The site on this target, a histidine kinase from Bacteroidota (possibly just one domain of it), poses a problem of mixed chemistry. Hydrophobic side chains lie on its strands beside a lysine and a glutamate, and an adjoining loop presents an aspartate. A nanobody has to cover the nonpolar surface without leaving those charges buried and unpaired. All structures and effects described here come from computed models of the interface, and none is measured.

Target: MADKFHLENAISNLIDNALKYGGNEISLSYQNLDGFHCFSVTDNGGKLSKAQAKRIFDKFYRIPQGNVHNVKGFGIGLYYSKKVIEKHNGKLEVSIAKNLTKFQACLP

Starting nanobody: EVQLVESGGGVVQPGGSLRLSCVASRIDFNFDRMAWYRQTPGNQRDWLATILYSGYKKYADSVKGRFTVSRDNAKNTVYLQMNSLRPEDTALYYCRDSFFSYWGQGTLVTVSS

The predicted pose of the binder on its target:
Amino acid sequence: MADKFHLENAISNLIDNALKYGGNEISLSYQNLDGFHCFSVTDNGGKLSKAQAKRIFDKFYRIPQGNVHNVKGFGIGLYYSKKVIEKHNGKLEVSIAKNLTKFQACLP
Amino acid sequence: EVQLVESGGGVVQPGGSLRLSCVASRIDFNFDRMAWYRQTPGNQRDWLATILYSGYKKYADSVKGRFTVSRDNAKNTVYLQMNSLRPEDTALYYCRDSFFSYWGQGTLVTVSS
Repeated sequence: MADKFHLENAISNLIDNALKYGGNEISLSYQNLDGFHCFSVTDNGGKLSKAQAKRIFDKFYRIPQGNVHNVKGFGIGLYYSKKVIEKHNGKLEVSIAKNLTKFQACLP
Repeated sequence: EVQLVESGGGVVQPGGSLRLSCVASRIDFNFDRMAWYRQTPGNQRDWLATILYSGYKKYADSVKGRFTVSRDNAKNTVYLQMNSLRPEDTALYYCRDSFFSYWGQGTLVTVSS
């Protein structure tokens, strides 16, 4: 397992995004999937569309949020998290179901 | 709706080899983390191997050194090469996209003398 500090920061970024943009319910979970250690952060904020989910990990991508122009966590933070997790042979993904957004980080 | 179709199962003698294929007909996101499982009657499905789009591979200890997972991303296909087969490898073999919880129908492998 590589640098613990960078992995903790990558996972913390997922939680920070849920706290910023989630509704009033945020769920954290762990499961062993496909031989990987998978951590999931699910929120009920409903602010991310499926189309936006395809772009959310792009460097410098920003989501218009009405008059909230200085929302920076989606651009650099999520890109950073994805790069750190992939460097450790993992995968960071997002799925949208109804008003639920689920980020899942899986590490070998 | 995604369909995963396994093929390549059959009857083989101990020590023999088989290559299983799993073709994905649709993947609305990326064809990324794919895994092989097997199931014997009355038991839970056992994880065997996982391959990422990047080519990173991980194996269960029970099959390490005998099974090799691989992929052809252009054909949306993953493979499981099974060598040195033993009677305890007899099972229904499934591929899976765990993130979206899609399973194939399974392909039967029987190892018997």

Numbering runs sequentially along each chain, rather than by an antibody scheme. At the start, the target's loop residue D34 is surrounded by the binder's R33, A35, Y37, W47, T50 and S98. The binder's CDR2 covers target F36, while D32 in CDR1 pairs with target K91 and F99 in CDR3 lies across the strands.

The first mutant is R33->M, in CDR1, and its predicted effect is positive. The arginine forms a salt bridge with target D34 and touches C106. Methionine gives up the bridge, keeps C106 and adds target F36, so a flexible nonpolar chain probably suits this spot better than a charge does. Elsewhere, binder L52 gains target G90, and binder Y37 loses its hydrogen bond to the D34 backbone. M33 is carried forward.

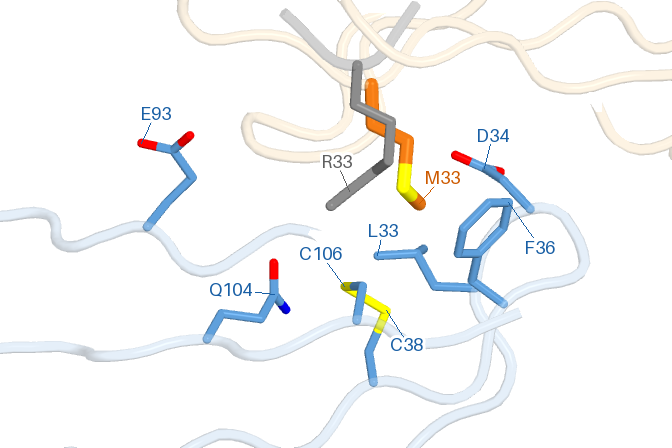
R33->M near target D34, F36 and C106, with the old side chain gray, the new one orange and the target's residues blue. These views use one predicted model apiece and draw its polar contacts as dashes; a bond that most other predictions lack is treated as absent in the text.

A35->G, also in CDR1, has a negative predicted effect. The binder's alanine rests against target D34, whereas glycine makes no lasting contact. Removing the methyl group may leave a small gap and loosen the backbone, so alanine stays.

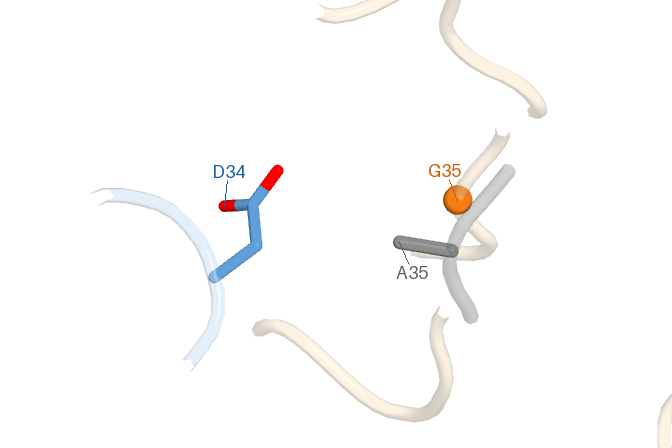
A35->G beside target D34.

With Y56->F in CDR2, the predicted effect is neutral. Either ring lies against target F36, N89 and P108, which suggests that the hydroxyl contributes little. The tyrosine remains.

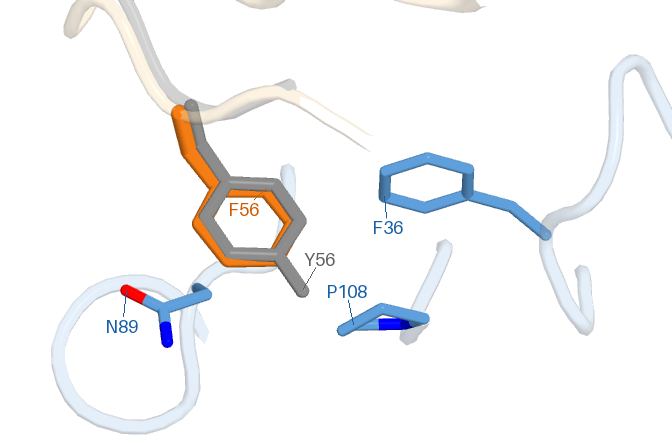
Y56->F with target F36, N89 and P108.

Combining F31->L, T50->V and F99->L gives a strongly negative predicted effect. The model cannot place this mutant reliably, so only the old contacts can guide us. F31 has no steady partner, T50 hydrogen-bonds to the backbone of target D34, and F99 covers target E93, S95 and Q104. Losing the hydroxyl or the F99 ring could matter, but the changes cannot be separated here.

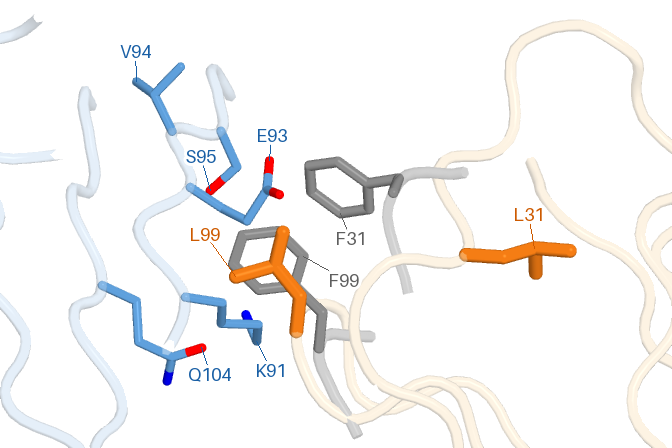
F99->L and F31->L, with target K91, E93, V94, S95 and Q104.

For F100->R in CDR3, the prediction is positive. Neither side chain touches the target steadily, but the neighbouring F99 gives up target S95 and picks up K91 and C106. The benefit may therefore be indirect, through the way the loop presents that ring. R100 joins M33 in the best design so far.

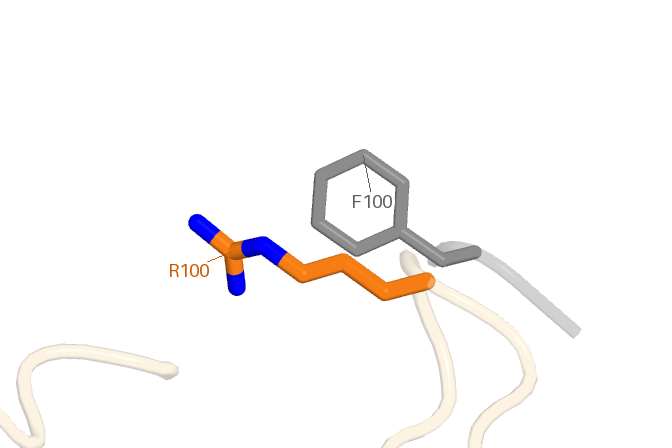
F100->R, with no target residue close enough to be drawn.

The mutant with F31->I, Y56->F and F99->S has a large negative predicted effect. The pose shifts, and S99 only grazes target Q31, where phenylalanine had covered K91, E93, Q104 and C106. Binder F56 keeps target F36 but trades N89 and P108 for K91, and binder L52 leaves G90. Position 31 has no steady contact before or after. The missing ring at 99 is a plausible cause, though this mutant does not isolate it.

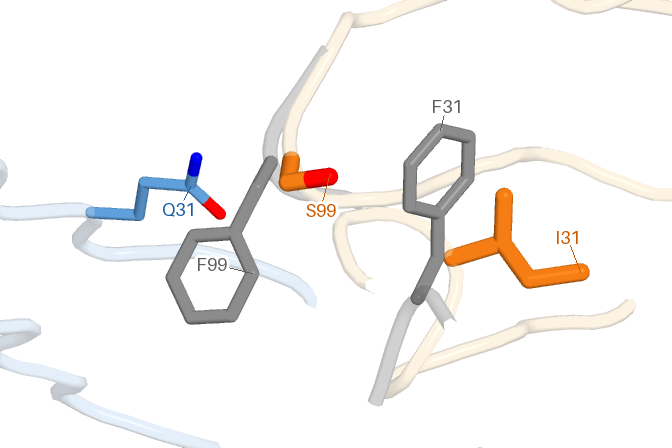
F99->S and F31->I with target Q31, the old binder laid onto the new pose.

S101->G leaves the prediction essentially unchanged. This CDR3 position has no steady target contact as either serine or glycine, and the serine is retained.

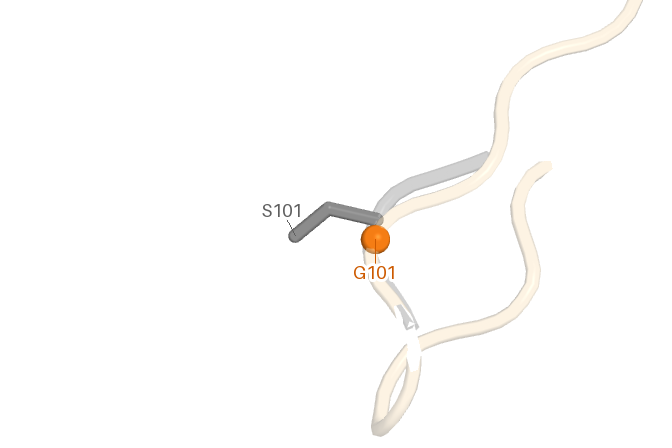
S101->G, with no target residue near enough to be drawn.

Y56->F returns on its own, now alongside R100, and the predicted effect is again neutral. Phenylalanine reproduces the tyrosine's packing against target F36, N89 and P108, and the change is not adopted.

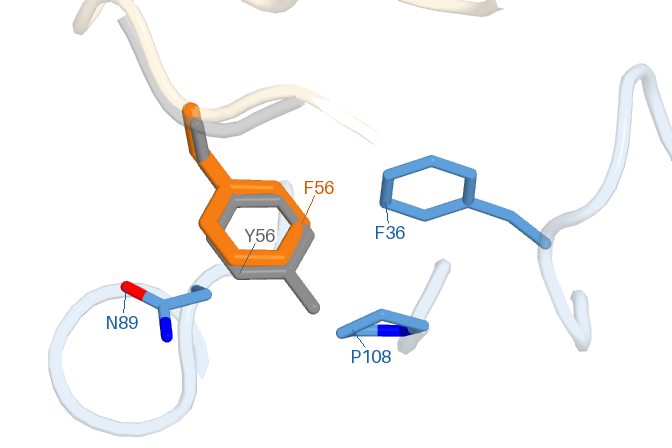
Y56->F beside target F36, N89 and P108.

Taken alone, F99->S is strongly negative in the prediction. Serine hydrogen-bonds to target K91 and E93, but the broad packing over those residues, Q104 and C106 is gone. Binder M33 now touches K91, while binder D32 loses its salt bridge to that lysine and binder S98 comes off target L33. Even next to charged residues, hydrogen bonds seem a poor exchange for a ring that covers their aliphatic stems.

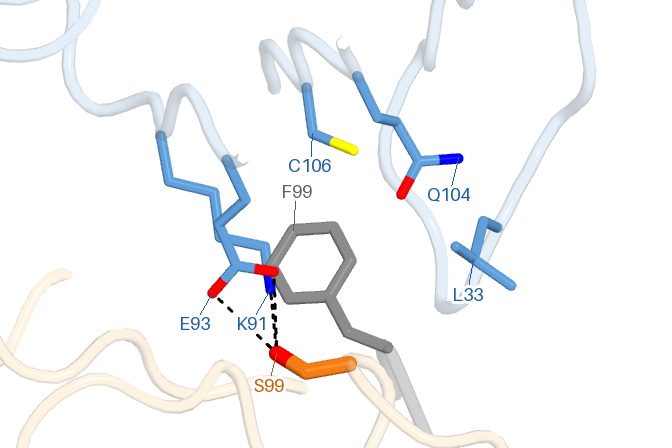
F99->S with target L33, K91, E93, Q104 and C106.

The predicted effect of T50->I, in CDR2, is also strongly negative. Threonine hydrogen-bonds to the backbone of target D34 and touches F36, and with isoleucine no dependable pose emerges. Isoleucine keeps the branched shape but is larger and has no hydroxyl, so it may both crowd the target's loop and leave its backbone unpaired.

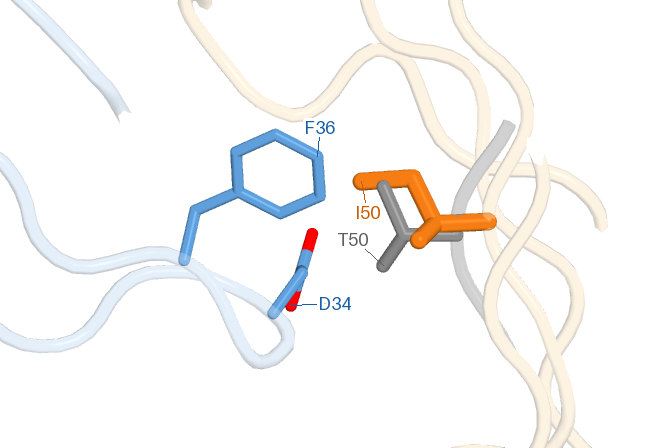
T50->I next to target D34 and F36.

F99->Y brings a large negative predicted effect. It adds only a hydroxyl to the ring that covers target K91, E93, Q104 and C106, yet the model no longer settles on an arrangement. There may be no room for the oxygen, or no partner for it, but there are no new contacts to check this against. Aromatic character alone appears insufficient.

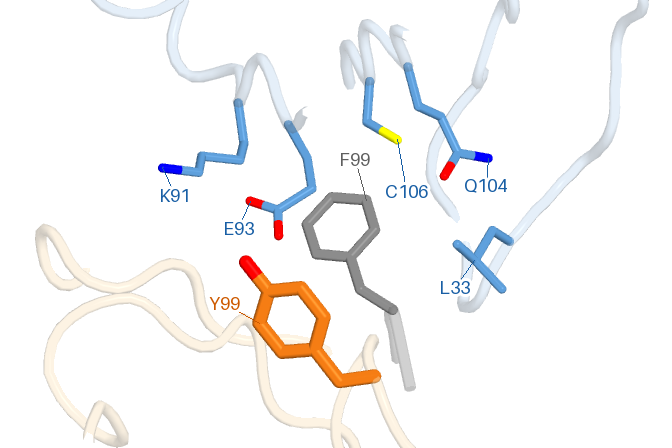
F99->Y laid onto the earlier design's pose, with target L33, K91, E93, Q104 and C106.

Together, L52->S, S98->V and F99->Y are strongly negative in the prediction. Again the placement is uncertain. The changes remove the leucine that lies on target F36 and G90 and the serine hydroxyl that bonds to target D34. Since F99->Y does comparable harm by itself, we learn little about the other two.

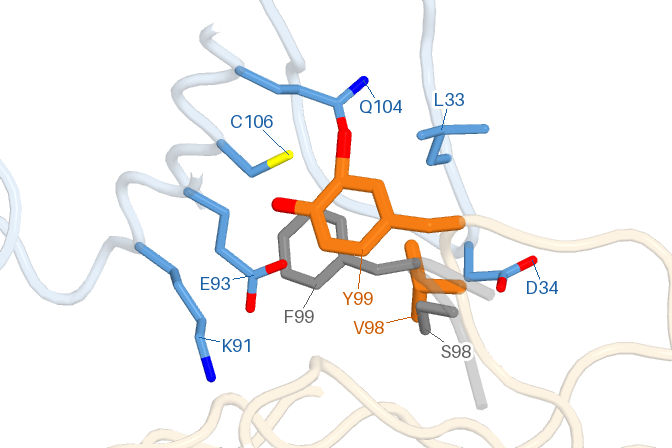
F99->Y and S98->V, with target L33, D34, K91, E93, Q104 and C106.

D32->N, in CDR1, has a negative predicted effect. Asparagine is nearly the same shape as aspartate and still leans on target K91, but it cannot form the salt bridge. That points to the charge itself as useful, even with the target's acidic E93 nearby.

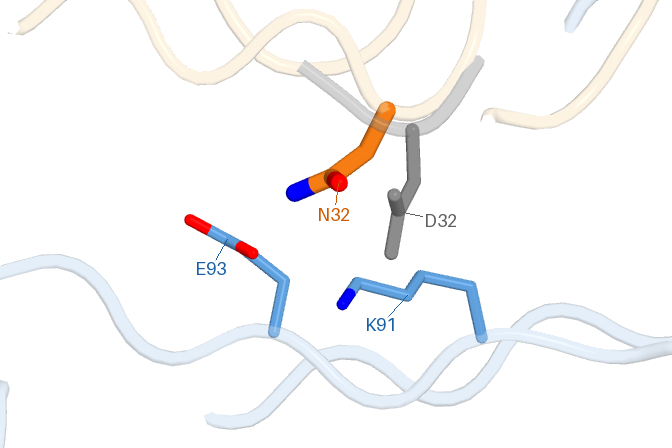
D32->N with target K91 and E93.

When N30->R, F31->I and Y56->F come together, the predicted effect is positive. The CDR1 positions 30 and 31 make no steady target contact before or after, and F56 keeps the usual packing on target F36, N89 and P108. The contacts do not explain the gain. Y56->F was neutral alone, which hints at the CDR1 pair, but no single change can take the credit. All three are carried forward.

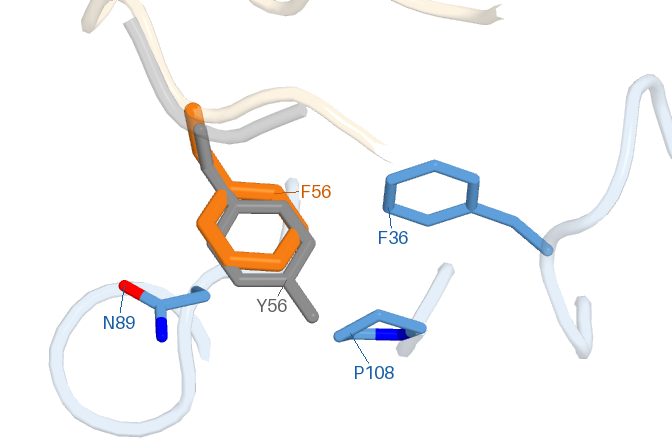
Y56->F, one of this mutant's changes, with target F36, N89 and P108.

For M33->K, the predicted effect is large and negative. Lysine keeps target F36 and C106, loses target L33 and forms a salt bridge with D34. Meanwhile binder R96, which pairs with D34 in the best design so far, loses that contact. Binder F99 slides from target K91 toward V94 and S95, and Y37 regains its bond to the D34 backbone. As with the original arginine, a positive charge here reaches the aspartate yet fares worse than methionine, perhaps because it disturbs the surrounding packing and competes with R96.

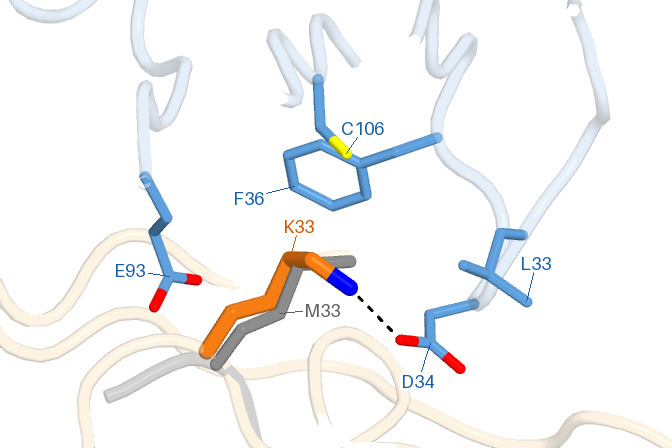
M33->K among target L33, D34, F36, E93 and C106.

A35->H is strongly negative in the prediction. The binder's alanine sits directly against target D34, and with histidine the model finds no convincing pose. The ring is probably too bulky. Taken with the glycine result, this suggests a space about the size of a methyl group.

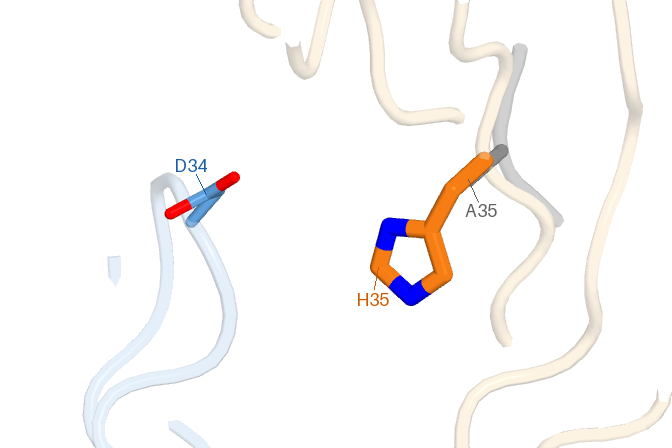
A35->H next to target D34.

With L52->N, the predicted effect is negative. Asparagine makes a hydrogen bond to the backbone of target N89 but gives up leucine's packing on F36 and G90. Although binder S98 gains contact with D34, binder M33 loses target C106, and F99 loses E93 and Q104. The new bond apparently does not repay the lost nonpolar coverage.

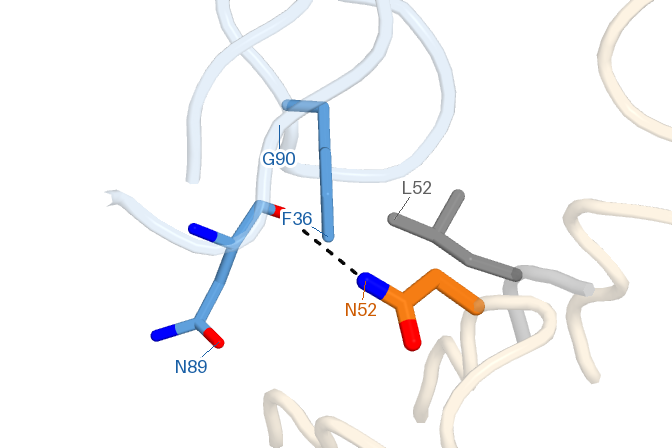
L52->N with target F36, N89 and G90.

D32->I has a large negative predicted effect. Isoleucine touches target K91 and E93 but offers neither a polar partner, and the salt bridge disappears. Binder F99 moves from K91 toward S95, M33 loses target L33, and K58 loses target P108. Both replacements for D32 remove the charge, and the hydrophobic one may cost more because it also unsettles the surrounding contacts.

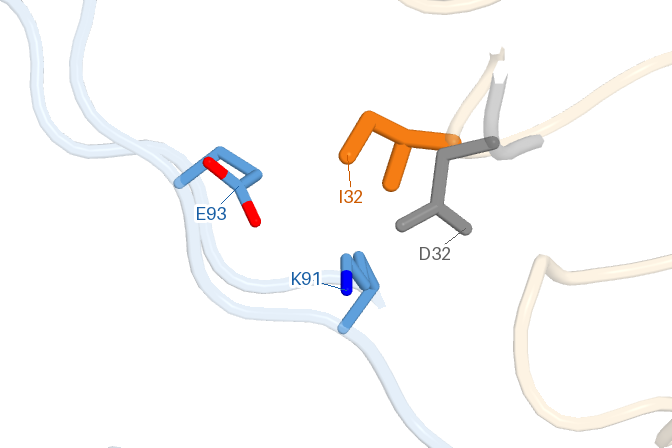
D32->I beside target K91 and E93.

The best design overall carries N30->R, F31->I, R33->M, Y56->F and F100->R. Its predicted interface is far better than the starting one, although the model is only moderately confident in it.

Final nanobody: EVQLVESGGGVVQPGGSLRLSCVASRIDFRIDMMAWYRQTPGNQRDWLATILYSGFKKYADSVKGRFTVSRDNAKNTVYLQMNSLRPEDTALYYCRDSFRSYWGQGTLVTVSS

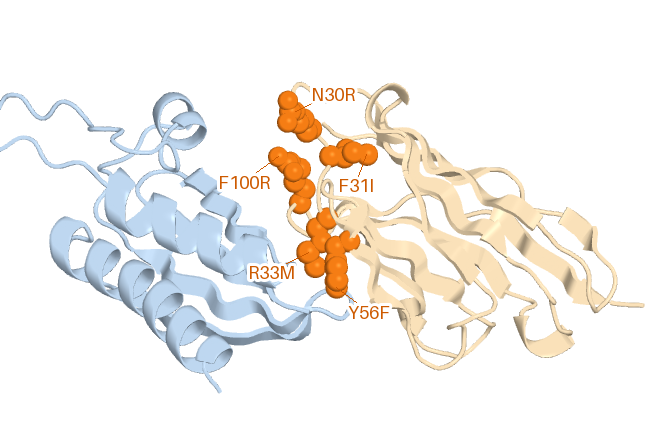
The whole final complex, with the target pale blue, the binder pale orange and the side chains that differ from the start as orange spheres.

The predictions favor a binder that encloses target D34 closely and satisfies its polar groups. Binder Y37 and S98 hydrogen-bond to it, R96 supplies the salt bridge, and W47 and T50 bond to its backbone, while K58 holds the backbone of target G35. Of these, only T50 is tested alone, and threonine is much preferred to isoleucine. Beside them, binder position 35 does best with alanine, with glycine apparently too small and histidine too large.

Around target F36, the predictions favor nonpolar side chains: methionine at binder position 33, leucine at 52 and either phenylalanine or tyrosine at 56. On the strands, they favor phenylalanine at binder position 99, with aspartate at 32 to pair with target K91. Arginine at 100, and the combination that includes R30 and I31, are favored too, though these residues make no steady contact and the reasons are less clear. The things to avoid are a positive charge at binder position 33, loss of the negative charge at 32, serine or tyrosine at 99, and trading established packing for a new hydrogen bond.